# Two binder helices against pyridoxamine 5'-phosphate oxidase

An arginine projects from a loop at one end of this site on pyridoxamine 5'-phosphate oxidase from Chloroflexota, offering a positive charge. Beyond it lie more arginines, a patch of small hydrophobic residues and a pair of glutamates. A 90-residue minibinder covers this surface, mainly with two helices.

Target: MPRLERPHFDPSYGITGEPEGASWPATEAKLAASRNYWVATTRRDGAPHAKPVWGLWRDGALWFGCAANSVTGRNLARDPRIAVHLESGDDTVILEGRVQVIAPTPELVLAYNRKYAQPDDQEAEGAAWYRFAPSVALTWLESDFLKTAARWVFN

Starting binder: GDDDDDDDDDDDDAEALLLLAQQYLEAIEEQARRYDARSLRYARRRAASIVAFFVSVARKAGIDFDPRVAMRLFANDPEAREELMRLLRR

Backbone model:
Amino acid sequence: MPRLERPHFDPSYGITGEPEGASWPATEAKLAASRNYWVATTRRDGAPHAKPVWGLWRDGALWFGCAANSVTGRNLARDPRIAVHLESGDDTVILEGRVQVIAPTPELVLAYNRKYAQPDDQEAEGAAWYRFAPSVALTWLESDFLKTAARWVFN
Amino acid sequence: GDDDDDDDDDDDDAEALLLLAQQYLEAIEEQARRYDARSLRYARRRAASIVAFFVSVARKAGIDFDPRVAMRLFANDPEAREELMRLLRR
């Protein structure tokens, strides 16, 4: 369970207390139900790159793959820092942290294939796999931003 | 685009894939302490696949890569070595 904070608001807003309606289990449900995860990575020269990926949210982490020789794969090999966000800017989930390169288990690959209606034994040659356990998450509802905005801090 | 602005883009691809292959082998060593034999065999096949892709990228870029280096990385895993040999013949 991450620690709940307020985002770093300008002090002139006078906001005190914990965010209303903030729930990490509810946020995890949104993460688990999502089909596309937008990943932002850093190019060699520091420029940003973003693309959507398929993935599984479980065990407090996003597990995802991409072609090792893709822009995303090359970026993450050089710099493991990543930001991930879901589709909505109105019901927003943003995750920040670092990836770890992993060798997936057959069980993980099977779960991934079933989530995306692929053959059970589908393997993508040259795919790299990653575990992303965020260090920080940001969540809010745009319609009620000042009451709902939350910063989640992980170990 | 940004990926096409670099005159040595193929060299960057090979370097990134070498880093990835090294990271993958480190992950396998770490996971060997926790995973059953079936999962570890699968992971080693995946590592061999990544090394084979690196060799393919290096050959396309004209970089001289000695495949004996890759074979040495799997010296203690004949199943992974055989998988690598199979992939390099494809």

All structures here are modelled, and every effect on binding is a prediction rather than a measurement.

## Helix 1 and the acidic tail

Round 1 swaps L to M at position 20 in helix 1, with A to Y at 43 and R to Y at 45 in helix 2. Bearing these, the binder is predicted to bind less strongly. Its L20 rests against target A68, V101 and A128, while the other two only graze the surface. The variant cannot be placed reliably, and no single swap can be blamed.

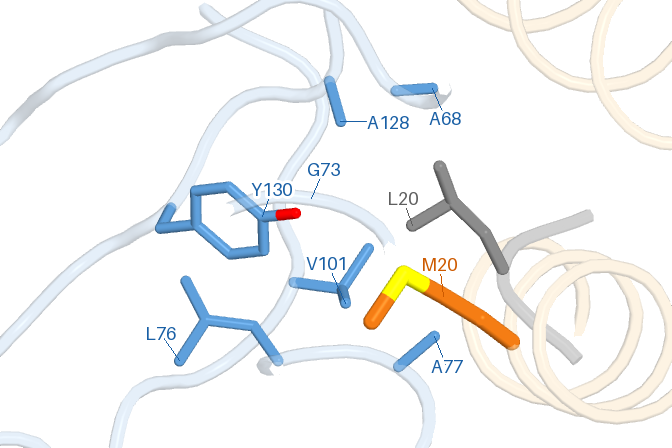
L to M at position 20 near target A68, V101 and A128, with the old side chain gray, the new one orange and target residues blue. Here and below, any dashes link polar atoms that lie close in one sampled model; the discussion ignores those that don't recur across predictions.

Round 2 swaps D to E at position 3, and binding is expected to stay about level with the current lead, still the starting design. Neither acid holds a lasting target contact from this spot in the tail. The swap is not kept.

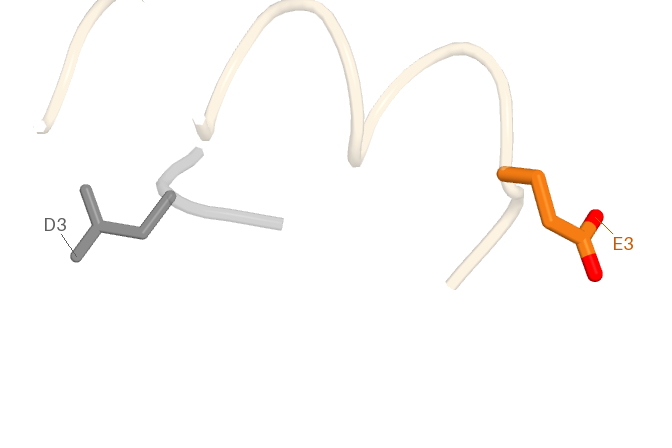
D to E at position 3, with the old binder overlaid on the new pose and no target residue close enough to draw.

Round 3 swaps Q to Y at position 23, and predicted affinity comes out behind. In helix 1, Q23 hydrogen-bonds to the backbone of target A77 and leans on V101. A bulky ring probably cannot reproduce that geometry, and no convincing complex emerges.

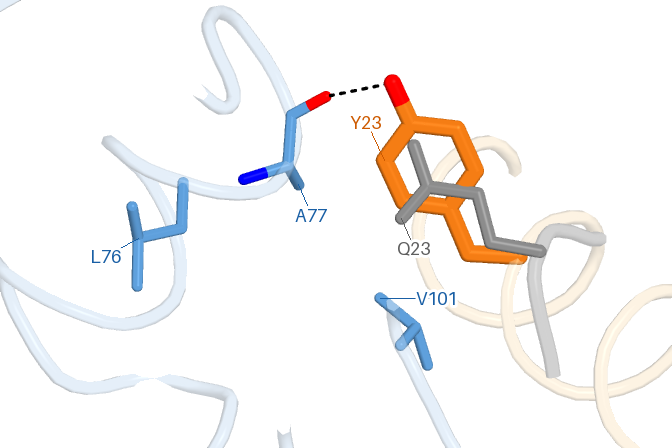
Q to Y at position 23, beside target L76, A77 and V101.

Round 4 combines D to E at position 6, Q to M at 31 and F to N at 53, and the computed effect is unfavorable. D6 has no regular partner, but Q31 bonds to the backbone of target A103, and F53 covers target E125 and G126. The variant's placement is uncertain; losing either the amide or the ring could be responsible.

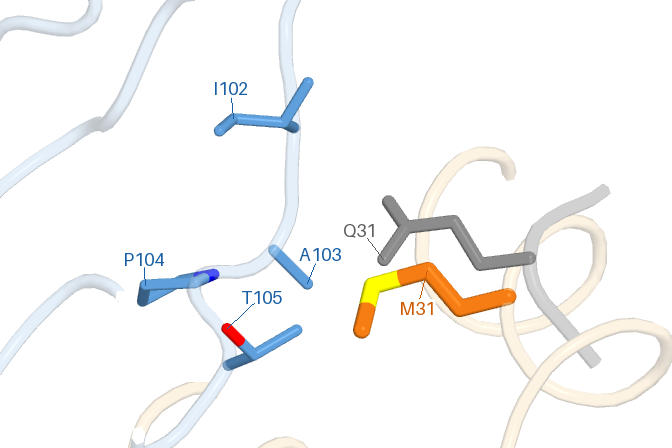
Q to M at position 31, beside target I102 through T105.

Round 5 swaps D to W at position 12, leaving predicted binding about as potent as before. This helix 1 position gives up a salt bridge to target R44 and lies against N69 instead. Binder D13 switches its own bridge from target R74 to R44, which may compensate. The starting design remains the current lead.

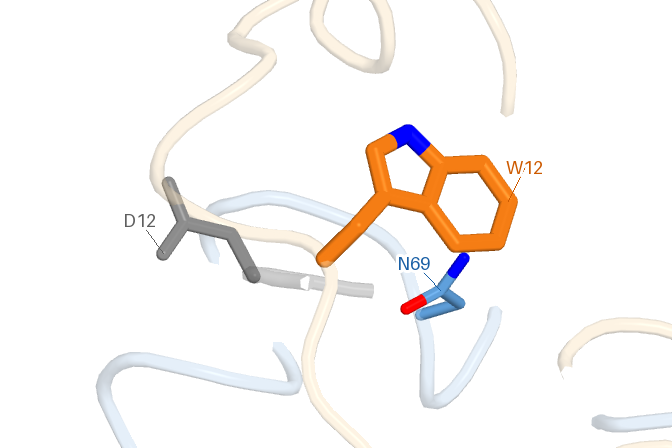
D to W at position 12 near target N69, with the old binder overlaid on the new pose.

## The hydrophobic middle and its flanking loops

Round 6 swaps I to L at position 50, and I'd call it a predicted winner. Both side chains reach from helix 2 to target G126. Elsewhere, binder D2 picks up target K51 and C66, and binder Q31 settles against target I102. Moving the branch away from the backbone may seat the helix better, though the local contact does not explain the gain. L50 is carried forward.

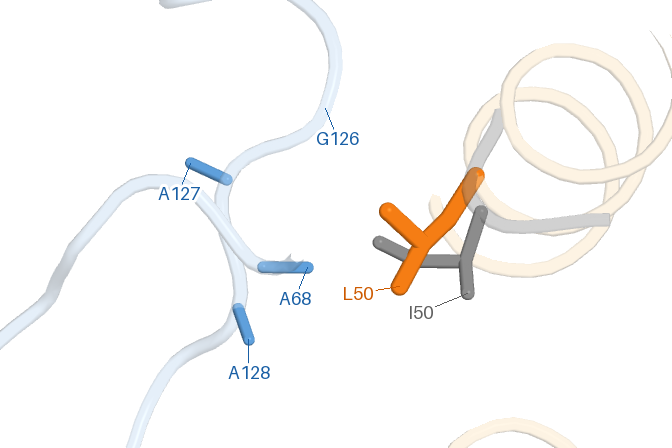
I to L at position 50, beside target A68, G126, A127 and A128.

Round 7 swaps Q to E at position 31, and with it the binder is predicted to bind far less strongly. Q31 touches target I102 and bonds to the A103 backbone. Glutamate has nearly the same shape, but is charged and cannot donate a hydrogen bond, which may be why no dependable pose appears.

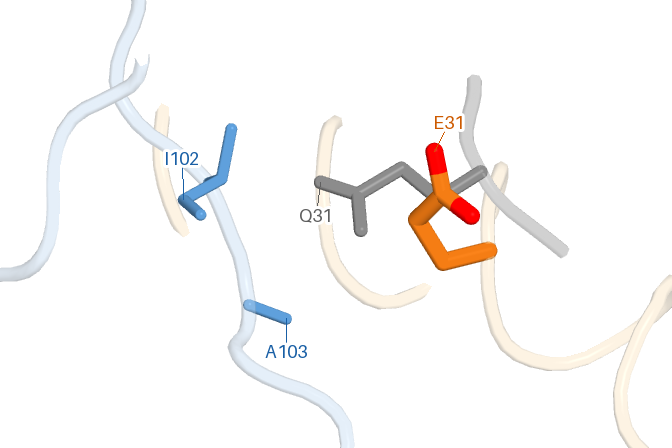
Q to E at position 31, beside target I102 and A103.

Round 8 swaps Y to I at position 24 and I to F at 28. Once both are in, binding is expected to increase. Y24 spreads over target V101 through P104, whereas I24 only brushes V101; position 28 skims target A103 either way. Binder A27 now reaches target V101, and binder Q31 bonds to that valine's backbone, suggesting that helix 1 sits more snugly. Both swaps join the current lead, with their contributions unseparated.

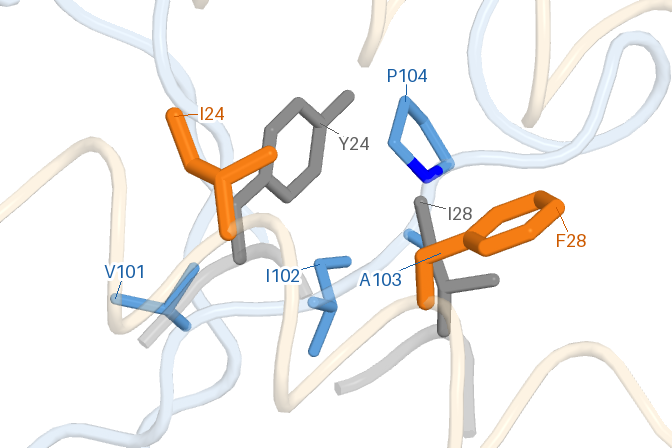
Y to I at position 24 and I to F at 28, over target V101 through P104.

Round 9 swaps R to M at position 38 and S to N at 39, and computed affinity falls far behind the current lead. At this end of helix 2, R38 grazes target P106 and S39 rests on target T105. The variant has no trustworthy pose, and these modest contacts do not explain so large a loss.

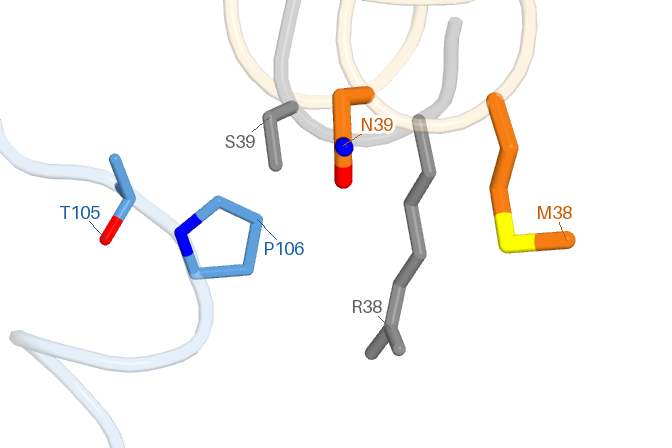
R to M at position 38 and S to N at 39, near target T105 and P106.

## Around target A77, V101 and A128

Round 10 swaps Q to R at position 23, with a strongly unfavorable predicted effect. Arginine can donate hydrogen bonds, but it is longer than glutamine and charged. It probably fits poorly where Q23 spans target V101 and the A77 backbone, although there is no reliable complex to inspect.

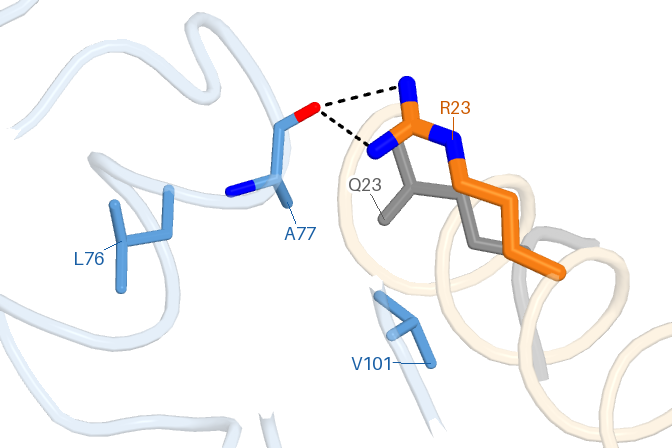
Q to R at position 23, beside target L76, A77 and V101.

Round 11 swaps Q to L at position 23, rendering the modelled binder far less potent. Leucine retains the contact with target V101 but cannot hydrogen-bond to A77. I infer that hydrophobic contact alone is insufficient here, and that the backbone bond matters.

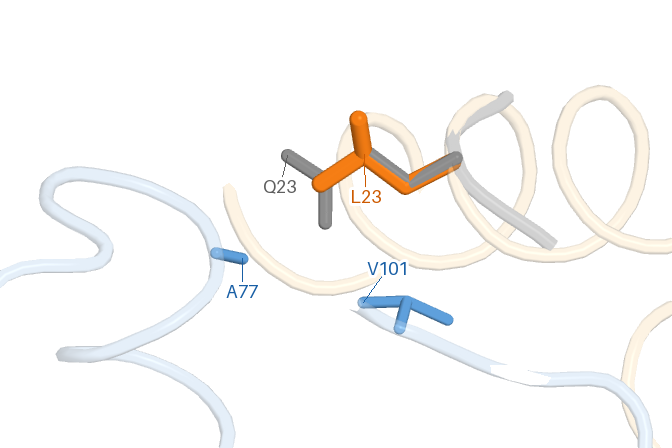
Q to L at position 23, beside target A77 and V101.

Round 12 swaps D to S at position 5, L to T at 19 and L to E at 50. I'd call the set a heavy predicted loser. In the current lead, D5 pairs with target R43, L19 covers target A77, and L50 lies along target G126 to A128. Placing a charge against those small residues could be costly, but the pose is unresolved and any of the swaps may contribute.

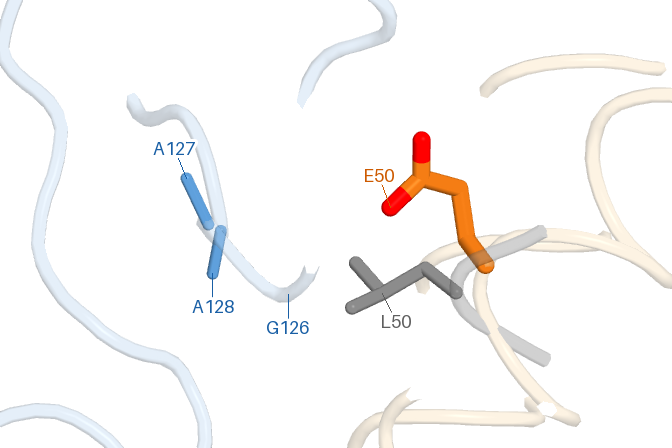
L to E at position 50, beside target G126, A127 and A128.

Round 13 swaps L to T at position 20. Bearing it, the binder is expected to bind much less strongly. L20 spans target A68 and A128; shorter, more polar threonine may leave that space underfilled in this design. The variant finds no clear placement.

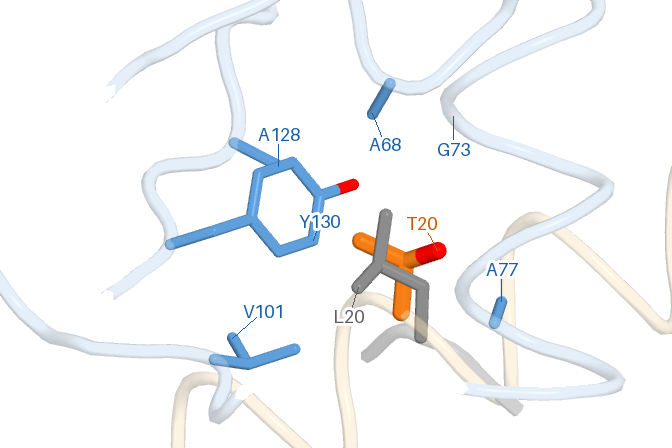
L to T at position 20, near target A68, V101 and A128.

Round 14 swaps Q to K at position 23 and I to L at 24, and binding is expected to decrease. K23 only grazes target A77 and V101, without the backbone bond. L24 gains contact along target V101 to A103, yet binder A27 and Q31 lose their hold on V101. The added packing apparently fails to cover these losses, and the round 8 design stays the current lead.

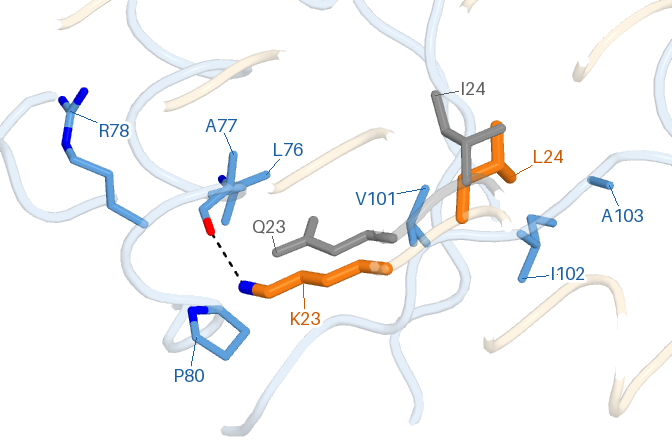
Q to K at position 23 and I to L at 24, near target A77 and V101 through A103.

## Helix 2 and the charged edges

Round 15 swaps A to L at position 43, and predicted affinity comes out far behind. A43 sits just within reach of target A103 and P104. With no credible pose I can only suspect crowding, which would also fit the tyrosine tried here in round 1.

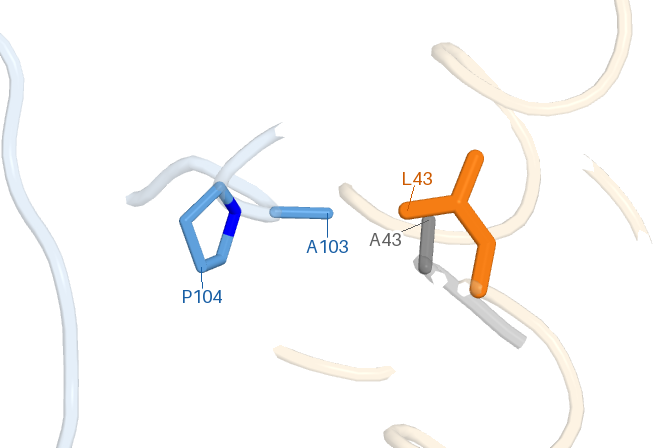
A to L at position 43, beside target A103 and P104.

Round 16 swaps L to T at position 20, Y to F at 42 and L to F at 50, and the computed effect is favorable. T20 keeps target A68 but loses A128. F50 also releases target A128, retaining G126 and A127 and reaching A68. F42 still covers target P104 to P106 and V109, but loses the tyrosine's hydrogen bond to target E123, which now forms a salt bridge with binder R46. All three are kept. Since T20 alone was strongly unfavorable, its companions presumably compensate, perhaps through the larger ring at 50 or the new ion pair.

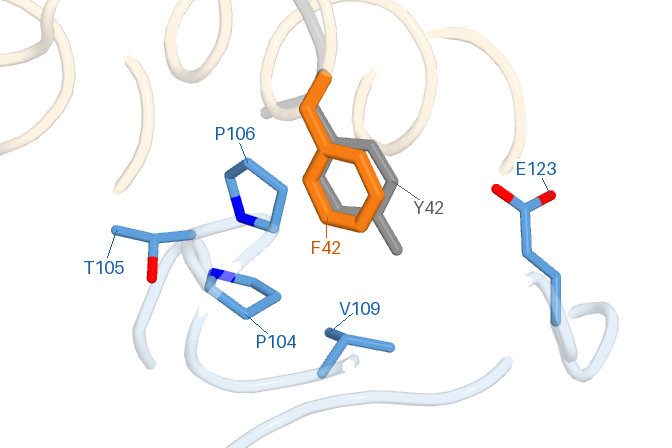
Y to F at position 42, beside target P104, T105, P106, V109 and E123.

Round 17 swaps D to Q at position 12, making predicted binding far less potent. Neutral glutamine cannot keep the salt bridge to target R44, and no firm pose emerges. Charge cannot be the whole explanation, because tryptophan was tolerated in the starting design, possibly through a rearrangement that glutamine does not support. D12 stays.

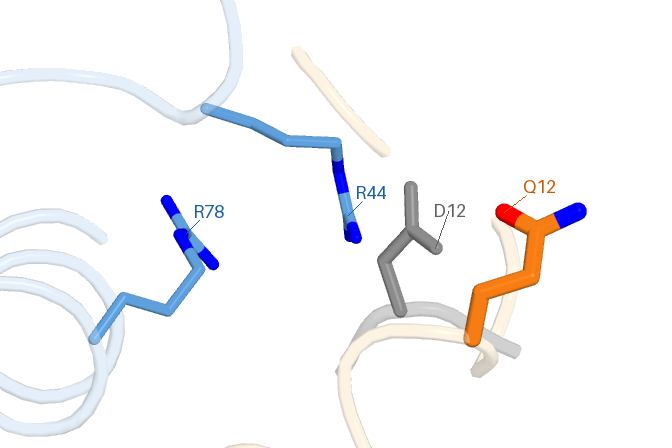
D to Q at position 12, near target R44 and R78.

## The interface as a whole

The best design comes from round 16 and is predicted to bind far better than the start, with a confidently modelled interface. It carries T20, I24, F28, F42 and F50.

Final binder: GDDDDDDDDDDDDAEALLLTAQQILEAFEEQARRYDARSLRFARRRAASFVAFFVSVARKAGIDFDPRVAMRLFANDPEAREELMRLLRR

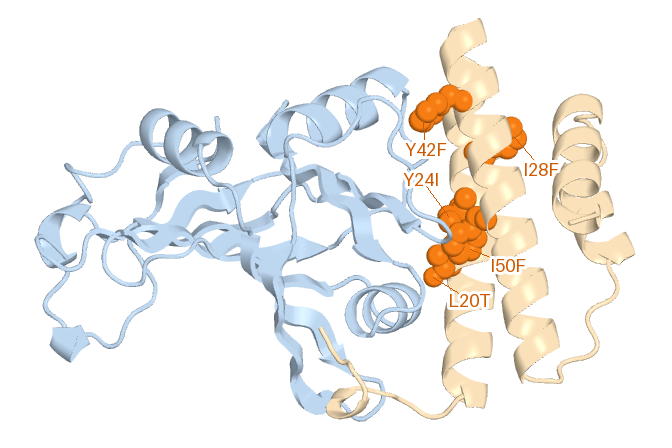
The final complex, with the target pale blue, the binder pale orange and side chains that differ from the start as orange spheres.

The predictions favor neutral amides that reach the target's backbone: binder Q23 to A77, and binder Q31 to A103. They favor matched charges at the edges, where binder D12, D13 and R46 pair with target R44, R74 and E123, respectively.

Between these, the preferred design lays A16, L17, L19 and A27 of helix 1 against the target. Helix 2 supplies rings, with F42 over the target's prolines and F50 and F53 around target G126. Binder I24 and F28 are supported only as a pair, and T20 only alongside F42 and F50.

The models argue against replacing the binder's Q23, putting an acid at 31 or glutamine at 12, enlarging A43, or shortening L20 to threonine on its own. More tentatively, because the evidence comes from combined swaps, they favor keeping 50 and 53 hydrophobic and leaving R38 and S39 in place.